# Fitting a minibinder to shikimate kinase

The surface covered by this binder mixes greasy patches with charged side chains. On one side, a phenylalanine sits among polar helical residues. On the other, leucines, valines and a tyrosine lie between several arginines. The surface belongs to a bacterial shikimate kinase, an enzyme of the pathway leading to aromatic amino acids.

Target sequence: MWLSRKPGAIFLIGFMGAGKTTVGRILAREIGAGFVDLDEVIERECGVSISEIFARFGEDYFRDLETRSLGSVDTDKVMVIATGGGVVLREENWSIMRQRGVTVYLRASPEVLYMRVRNSSFRPLLNVKNPKERLFELLSQRASLYERADLIIDTDSISPYDVAEEIIRRLSLRG

Starting binder, 67 residues in three helices: SDEEYKKELEKAQKIAEAAYNSGSISKEDFRIIKDTVEEAKKLMAKGISEEVQDLVVIASQFPGLLI

Structure prediction before any mutation:
């Protein structure tokens, strides 16, 4: 049982469109845990959007805020933490997440991620191939970083409620 | 809507420029994002909405590698 000690946190990692915030809120509610979205914590503390942080202070500044926020979330009560897609880019962030809890990768294929963000009944345009192809390349390259997670949940064909239930089952969160 | 698309395109361009300046994305990837944003704005001016939706999604998902 790899939850033999009460974890401080359950970190949801994965790319935009993976459902981290939606699944995280459901999971937290079902197990009586707290919930935070780390990007929202950063924005609230800075008083500006993350895009403005990048534009005015640069990516490294944002990474420092992200690392600090990962270490500072109060976990006296179990906390489900939705993280940004780039949280996996720093080895220090991995050390913090593994020390404070368990990591759960919400895995989805590039096609499913694209369609979830598109939130649309429209057919994909045939002539948008070059930037879409490059995006899918990058998504595929990043999968290996996320696959370091303690738990991997394939989400392509199941609802956010089913994803939360699978996490509960795999982590034995109800006993 | 055109206003939501403009917000997403502006966000994507800001993040991409910062990421290029920090070395997190290549010059070619930054050019792809910039060209995508510019093409979306051009099509919006022409009232062509289906291609714009895809371009906005593509432009917004590049920052998702970082955020």
């Amino acid at each position: 049982m790899w939850l033999s000690r009460k974890p401080g946190a359950i970190f949801l990692i994965g790319f935009m469109g993976a459902g981290k915030t939606t699944v995280g809120r459901i999971l937290a509610r079902e197990i009586g845990a707290g919930f935070v979205d780390l990007d929202e914590v950063i924005e609230r503390e800075c008083g500006v959007s993350i895009s403005e942080i990048f534009a005015r202070f640069g990516e490294d500044y944002f990474r420092d805020l992200e690392t600090r926020s990962l270490g500072s979330v109060d976990t006296d009560k179990v906390m489900v933490i939705a993280t940004g897609g780039g949280v996996v880019l720093r080895e220090e962030n991995w050390s913090i997440m593994r020390q404070r809890g368990v990591t759960v990768y919400l895995r989805a294929s590039p096609e499913v991620l694209y369609m979830r963000v598109r939130n649309s009944s429209f057919r994909p345009l045939l002539n948008v191939k070059n930037p879409k192809e490059r995006l899918f390349e990058l998504l595929s390259q990043r999968a290996s970083l996320y696959e370091r997670a303690d738990l991997i949940i394939d989400t392509d064909s199941i609802s956010p409620y089913d994803v939360a239930e699978e996490i509960i089952r795999r982590l034995s969160l109800r006993g | 809507s055109d206003e939501e698309y403009k917000k997403e395109l502006e966000k994507a361009q800001k993040i991409a420029e910062a990421a290029y300046n920090s070395g997190s994305i290549s010059k070619e990837d930054f050019r792809i994002i910039k060209d995508t944003v510019e093409e979306a704005k051009k099509l919006m001016a022409k009232g062509i909405s289906e291609e714009v939706q895809d371009l906005v999604v593509i432009a917004s998902q590049f920052p998702g590698l970082l955020i």

All structures and binding effects here were computed, not observed in experiments. Each round mutated the running best, initially the starting binder, and was compared with it.

## Helix 3 and its neighbors

Round 1 tried Val57→Tyr, at a binder position nestled against the target's Tyr114, Val117 and Arg118. The variant showed poorer predicted binding and was dropped. It could not be placed reliably on the target, but a plausible reading is that the ring was too large for a space that suited valine.

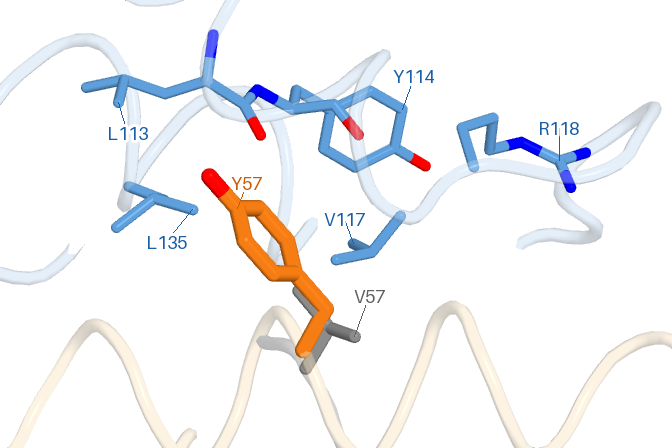
Val57→Tyr near the target's Tyr114, Val117 and Arg118, with the old side chain gray, the new one orange and target residues blue. In every panel, a dashed line is a polar contact in that particular model; only those that persist from model to model count as bonds in the text.

Round 2 combined Ala18→Lys + Glu51→Asp. The alanine, in helix 1, rested on the target's Phe54, and the glutamate, in helix 3, on Leu125. The pair was predicted to lower affinity and was set aside. No dependable pose emerged. A long, charged lysine may fit badly against the phenylalanine, though either mutation could have been responsible.

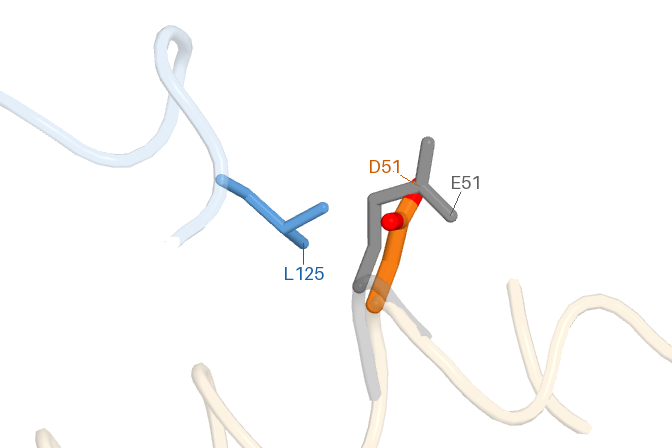
Glu51→Asp beside the target's Leu125, with the variant laid onto the earlier design's pose.

Round 3 brought Glu51→Lys + Gln61→Met. Glu51 still lay against Leu125, while Gln61 touched the target's Met16, Val117 and Leu135 and hydrogen-bonded to the backbone of Leu113. Compared with the running best, the pair produced far tighter modelled binding, and both mutations were kept. Lys51 now met the target's Asn127, and Met61 settled among Leu113, Tyr114, Val117 and Leu135. A flexible, nonpolar side chain probably suits that greasy pocket better than an amide does, although this round could not divide the credit.

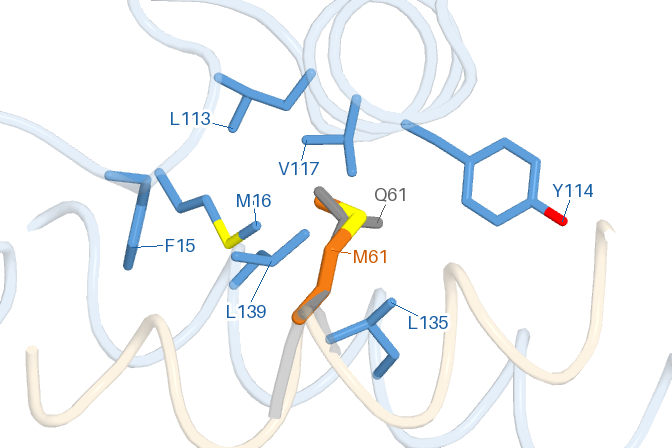
Gln61→Met among the target's Met16, Leu113, Tyr114, Val117 and Leu135.

## Helix 1 and the far side of the interface

Round 4 paired Ala18→Met + Glu50→Asp, changing the binder's alanine on Phe54 and a helix 3 glutamate that formed a salt bridge with the target's Arg123. This variant showed poorer computed binding and was discarded. Met18 reached both Phe54 and Ala55, but the shorter Asp50 only grazed Arg123, and the binder's Lys14 lost a salt bridge to the target's Glu52. The missing charge pairs, or crowding at position 18, may have outweighed the extra packing.

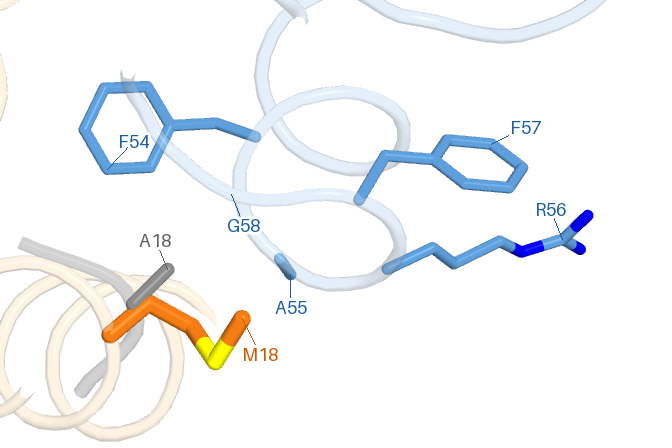
Ala18→Met next to the target's Phe54 and Ala55.

Round 5 tested Lys14→Arg + Phe62→His. In helix 1, Lys14 paired with the target's Glu52 and touched Ala55; in helix 3, Phe62 lay across Arg134, Leu135 and Leu138. The prediction marked the variant as strongly affinity-lowering, so it went no further. Arg14 retained Ala55 without the salt bridge, and His62 scarcely reached its former partners. A smaller, more polar ring is probably a poor cover for leucines, though the lost charge pair may also have mattered.

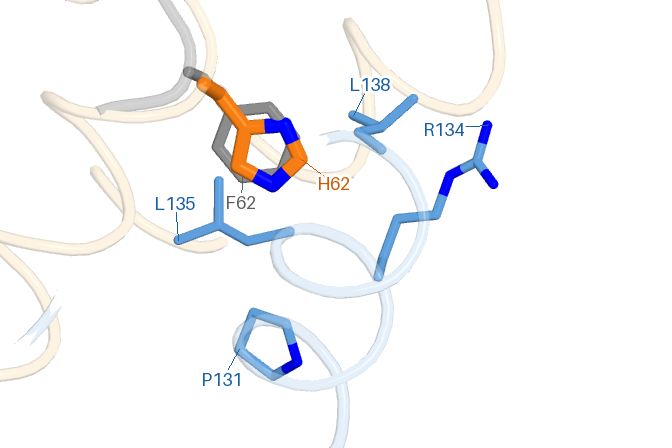
Phe62→His facing the target's Arg134, Leu135 and Leu138.

## The tail and the Phe54 patch

Round 6 made Lys11→Gln + Ile67→Thr. Lys11, in helix 1, leaned on the target's Ser51. Ile67, the binder's terminal residue, touched Ile50 and Phe54 and made a backbone hydrogen bond with Gly85. Predicted binding was about equivalent, and the running best stood. Both replacements preserved those contacts, perhaps because glutamine keeps much of lysine's reach and threonine shares isoleucine's branched shape.

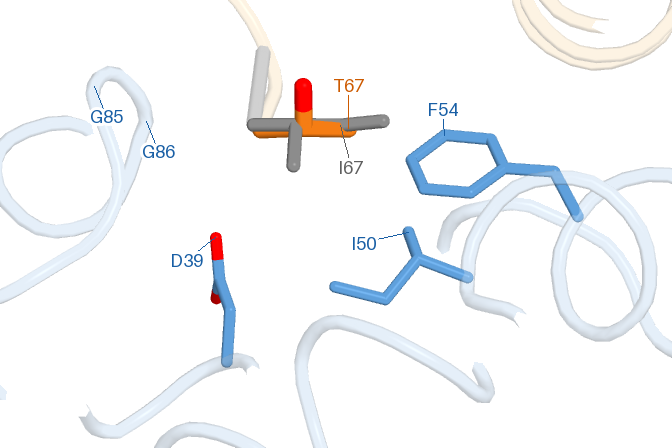
Ile67→Thr near the target's Ile50, Phe54 and Gly85.

Round 7 introduced Pro63→Lys late in helix 3, where the proline had no lasting contact with the target. The variant showed better predicted binding and became the running best. Lys63 made no steady contact either, but the tail rearranged. The backbone of Ile67 traded its bond with the target's Gly85 for one with Arg63, and both Leu66 and Ile67 left Phe54. Proline lacks the backbone hydrogen that helices use for bonding, so its removal may have let this stretch settle more comfortably.

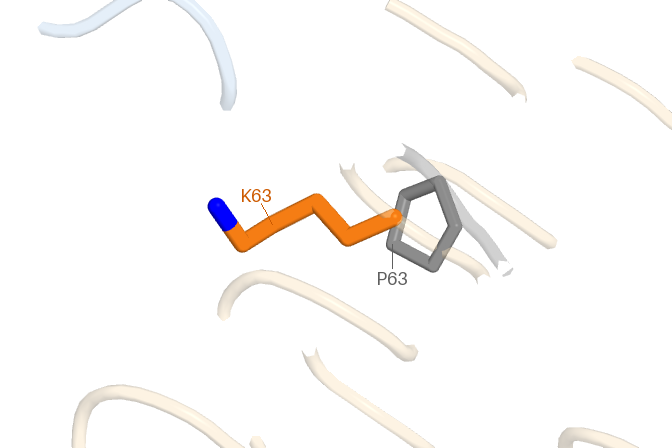
Pro63→Lys on the binder, with no target residue close enough to be drawn.

Round 8 tried Ala19→Tyr in helix 1, where the alanine just brushed the target's Glu59. It was computed to lower affinity and was not kept. Yet Tyr19 lay against Phe54 and Glu59 and hydrogen-bonded to Glu59 and Arg63. The binder's Ile67 also regained Phe54, while Lys14 lost Ala55. These contacts do not explain the result, a reminder that added interactions need not improve a design.

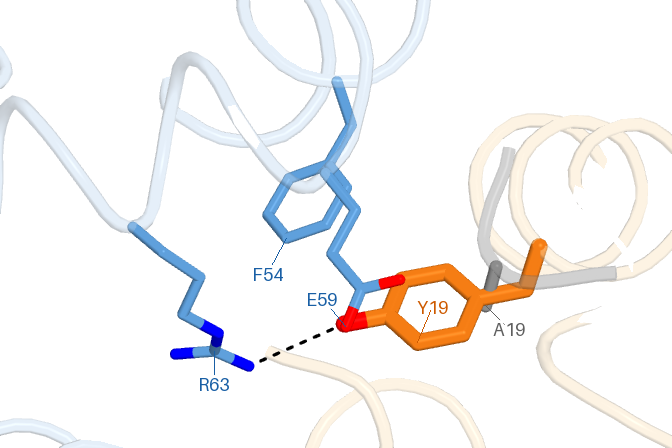
Ala19→Tyr beside the target's Phe54, Glu59 and Arg63.

Round 9 changed both ends of helix 3 with Glu50→Met + Leu66→His. By then Glu50 only skimmed the target's Leu126, while the backbone of Leu66 hydrogen-bonded to Arg63. Against the running best, the pair gave far looser predicted binding and was rejected. The variant had no trustworthy pose. Since histidine could in principle make the same backbone bond, the earlier contacts leave the cause unclear.

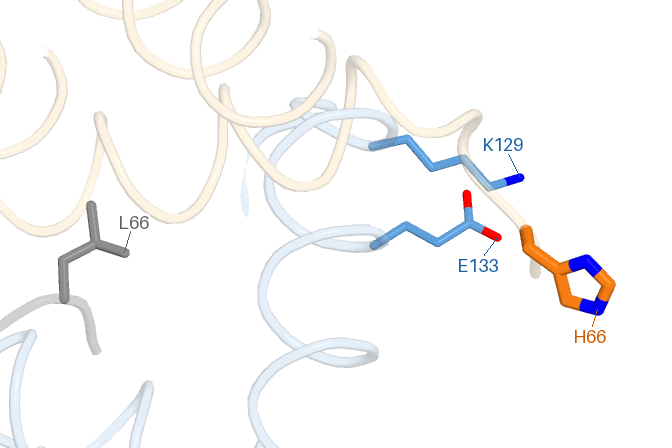
Leu66→His with the target's Lys129 and Glu133, the variant laid onto the earlier design's pose.

## The Leu135 pocket and the Glu59 edge

Round 10 made Met61→Ala, shortening the binder side chain that sat among the target's Leu113, Tyr114, Val117 and Leu135. The variant showed poorer modelled binding, so methionine stayed. Ala61 reached only Leu135, and the binder's Gln53 lost its packing and hydrogen bond with Arg118, although Ile67 returned to Phe54. This single mutation supports the idea that filling the pocket matters.

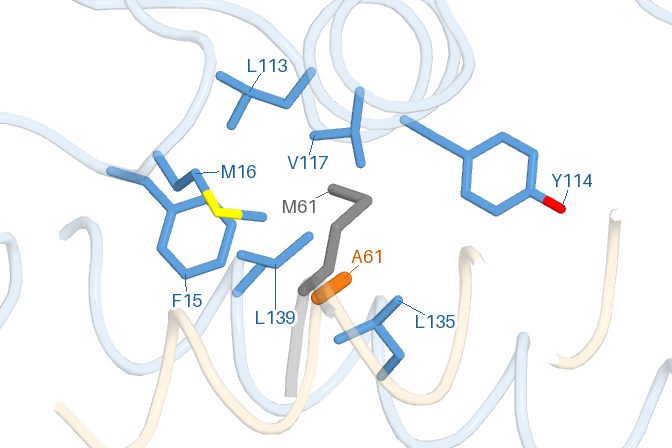
Met61→Ala among the target's Leu113, Tyr114, Val117 and Leu135.

Round 11 tested Ser22→Tyr, replacing a helix 1 serine that hydrogen-bonded to the target's Glu59. It was predicted to roughly preserve affinity and was not adopted. Tyr22 rested against Glu59 and Asp60 instead, and the binder's Lys51 regained contact with Asn127. The added packing may have offset the lost hydrogen bond.

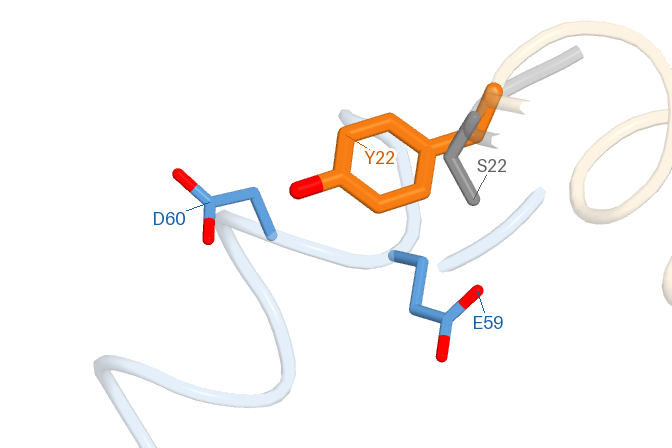
Ser22→Tyr next to the target's Glu59 and Asp60.

## Helix 2 and the binder's tip

Round 12 combined Ala40→Gly + Ile67→Leu. Ala40, in helix 2, had no persistent target contact. Ile67 touched the target's Ile50 and Phe62, with its backbone bonded to Arg63. Relative to the running best, the pair produced tighter predicted binding, and both mutations were carried forward.

Gly40 remained out of contact, while Leu67 kept the backbone bond and lay against Ile50, Ser51 and Phe54. The binder's Ile15 gained Ala55, Ala19 gained Phe54 and Lys51 gained Asn127, while Lys11 and Lys14 lost their contacts. Leucine branches farther from the backbone than isoleucine or threonine and may fit this patch better, but an indirect effect of glycine cannot be excluded.

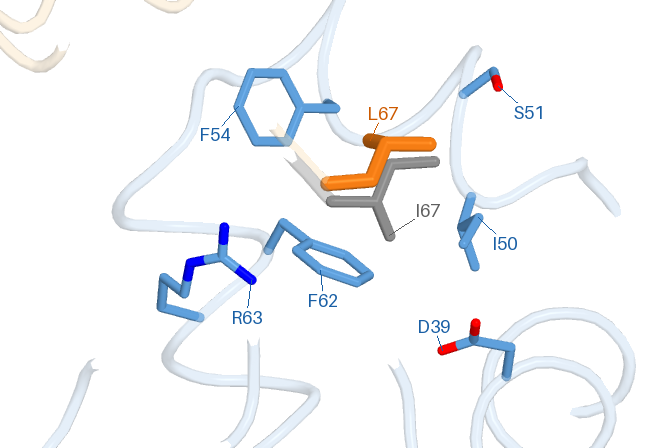
Ile67→Leu near the target's Ile50, Ser51, Phe54, Phe62 and Arg63.

## Around Tyr114 and Pro131

Round 13 tried Asp29→Ser + Ile58→Lys. Asp29, in helix 2, formed a salt bridge with the target's Arg134, and Ile58, in helix 3, fitted against Tyr114, Val128, Pro131 and Lys132. The variant showed far poorer predicted binding and was dropped. Its placement was uncertain. Removing a charge pair and putting a charge into a largely nonpolar site could each have been costly.

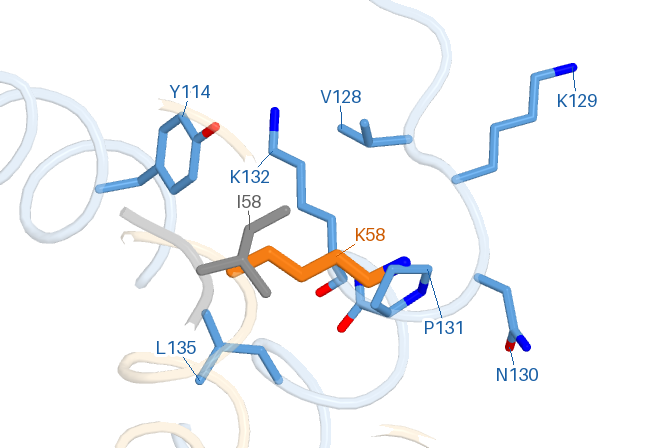
Ile58→Lys near the target's Tyr114, Val128, Pro131 and Lys132, with the variant laid onto the earlier design's pose.

Round 14 made Asp54→Leu in helix 3, where the aspartate hydrogen-bonded to the target's Tyr114 and formed a salt bridge with Arg118. It was computed to lower affinity sharply and was discarded. The binder shifted, Leu54 found no stable partner, and Lys51 and Gln53 lost their packing against the target's Asn127 and Arg118. The carboxylate probably anchored the helix through polar bonds that leucine cannot make.

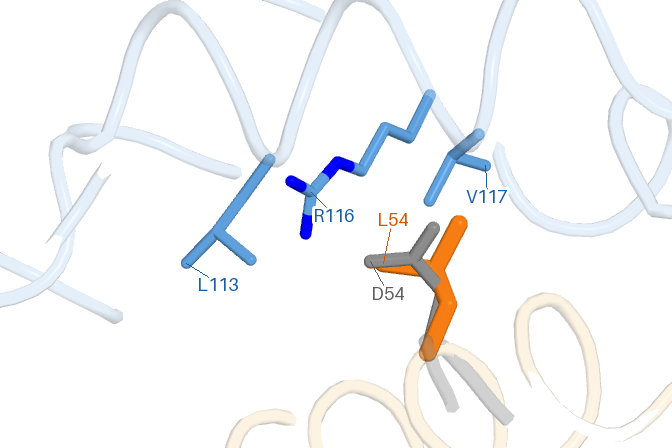
Asp54→Leu with the target's Leu113, Arg116 and Val117, the old binder laid onto the new pose.

Round 15 paired Asp54→Lys + Ile58→Glu, altering both the binder's link to Tyr114 and Arg118 and the isoleucine beside Val128 and Pro131. Modelled binding was far looser than for the running best, which stayed in place. No convincing pose was found. Lysine would bring a positive charge toward the target's Arg118, and glutamate, like lysine before it, may be hard to bury at position 58. Their separate effects remain unknown.

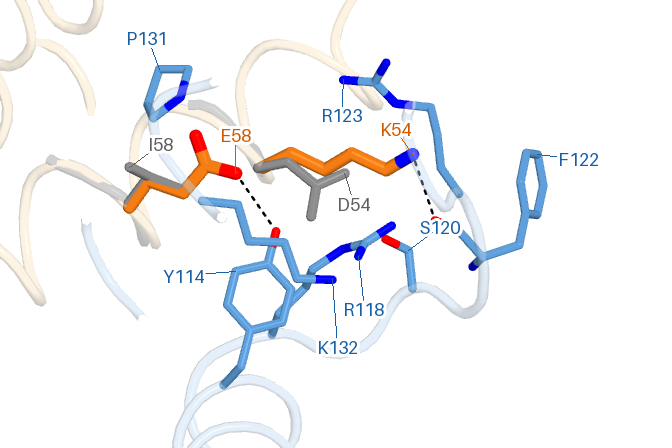
Asp54→Lys + Ile58→Glu near the target's Tyr114, Arg118, Pro131 and Lys132.

Round 16 tested Ile32→Glu in helix 2, where the isoleucine lay against the target's Pro131 and Arg134. The variant showed far poorer predicted binding and was not retained. Glu32 touched the same residues but formed no salt bridge with the arginine. The binder's Thr36 gained Pro131, while Lys51 and Gln53 lost their packing. Partly burying an unpaired charge was the likely cost.

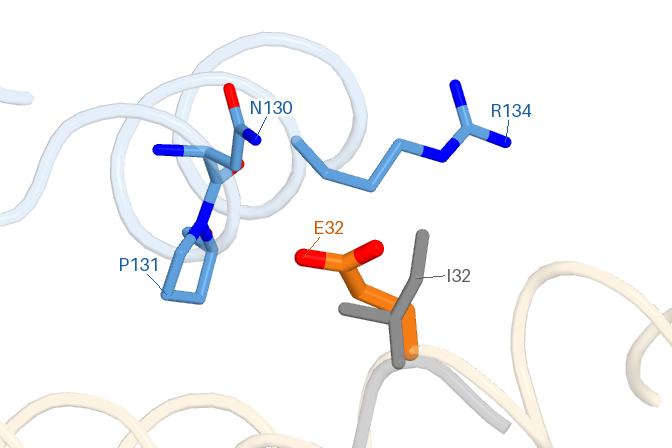
Ile32→Glu against the target's Pro131 and Arg134.

## The interface as a whole

The best design came from round 12 and carried Ala40→Gly + Glu51→Lys + Gln61→Met + Pro63→Lys + Ile67→Leu. Its interface was modelled with confidence, and its predicted binding was far better than the starting binder's.

Final sequence: SDEEYKKELEKAQKIAEAAYNSGSISKEDFRIIKDTVEEGKKLMAKGISEKVQDLVVIASMFKGLLL

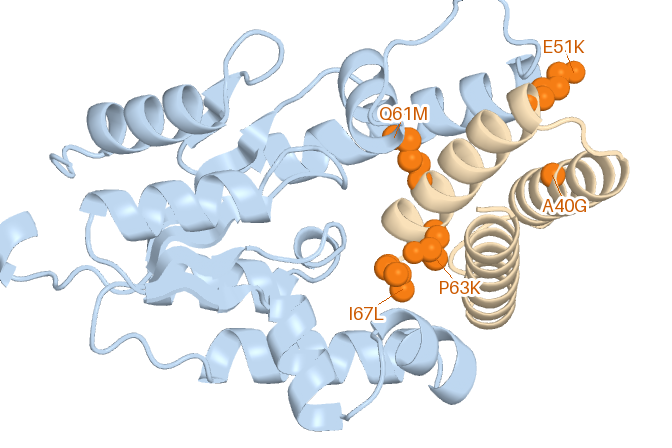
The final complex, with the target pale blue, the binder pale orange and side chains that differ from the start as orange spheres.

For this target, the predictions favor a nonpolar face on the binder's helix 3: compact Val57 against Val117, Ile58 against Val128 and Pro131, long Met61 in the pocket by Leu113 and Leu135, and Phe62 and Leu65 over Leu138. Ile32 extends that face from helix 2. Acidic binder residues border it, with Asp54 holding the target's Tyr114 and Arg118, and Asp29 meeting Arg134, though Asp29 was never changed alone.

Around the target's Phe54, the models favor the binder's Ile15, small residues at 18 and 19, and a tail ending in leucine, with lysine preferred to proline at 63. Positions 11 and 22 appear more forgiving. The predictions argue against added bulk at 19 or 57, an emptied pocket at 61, loss of the acid at 54, and charge at 32 or, less certainly, 58.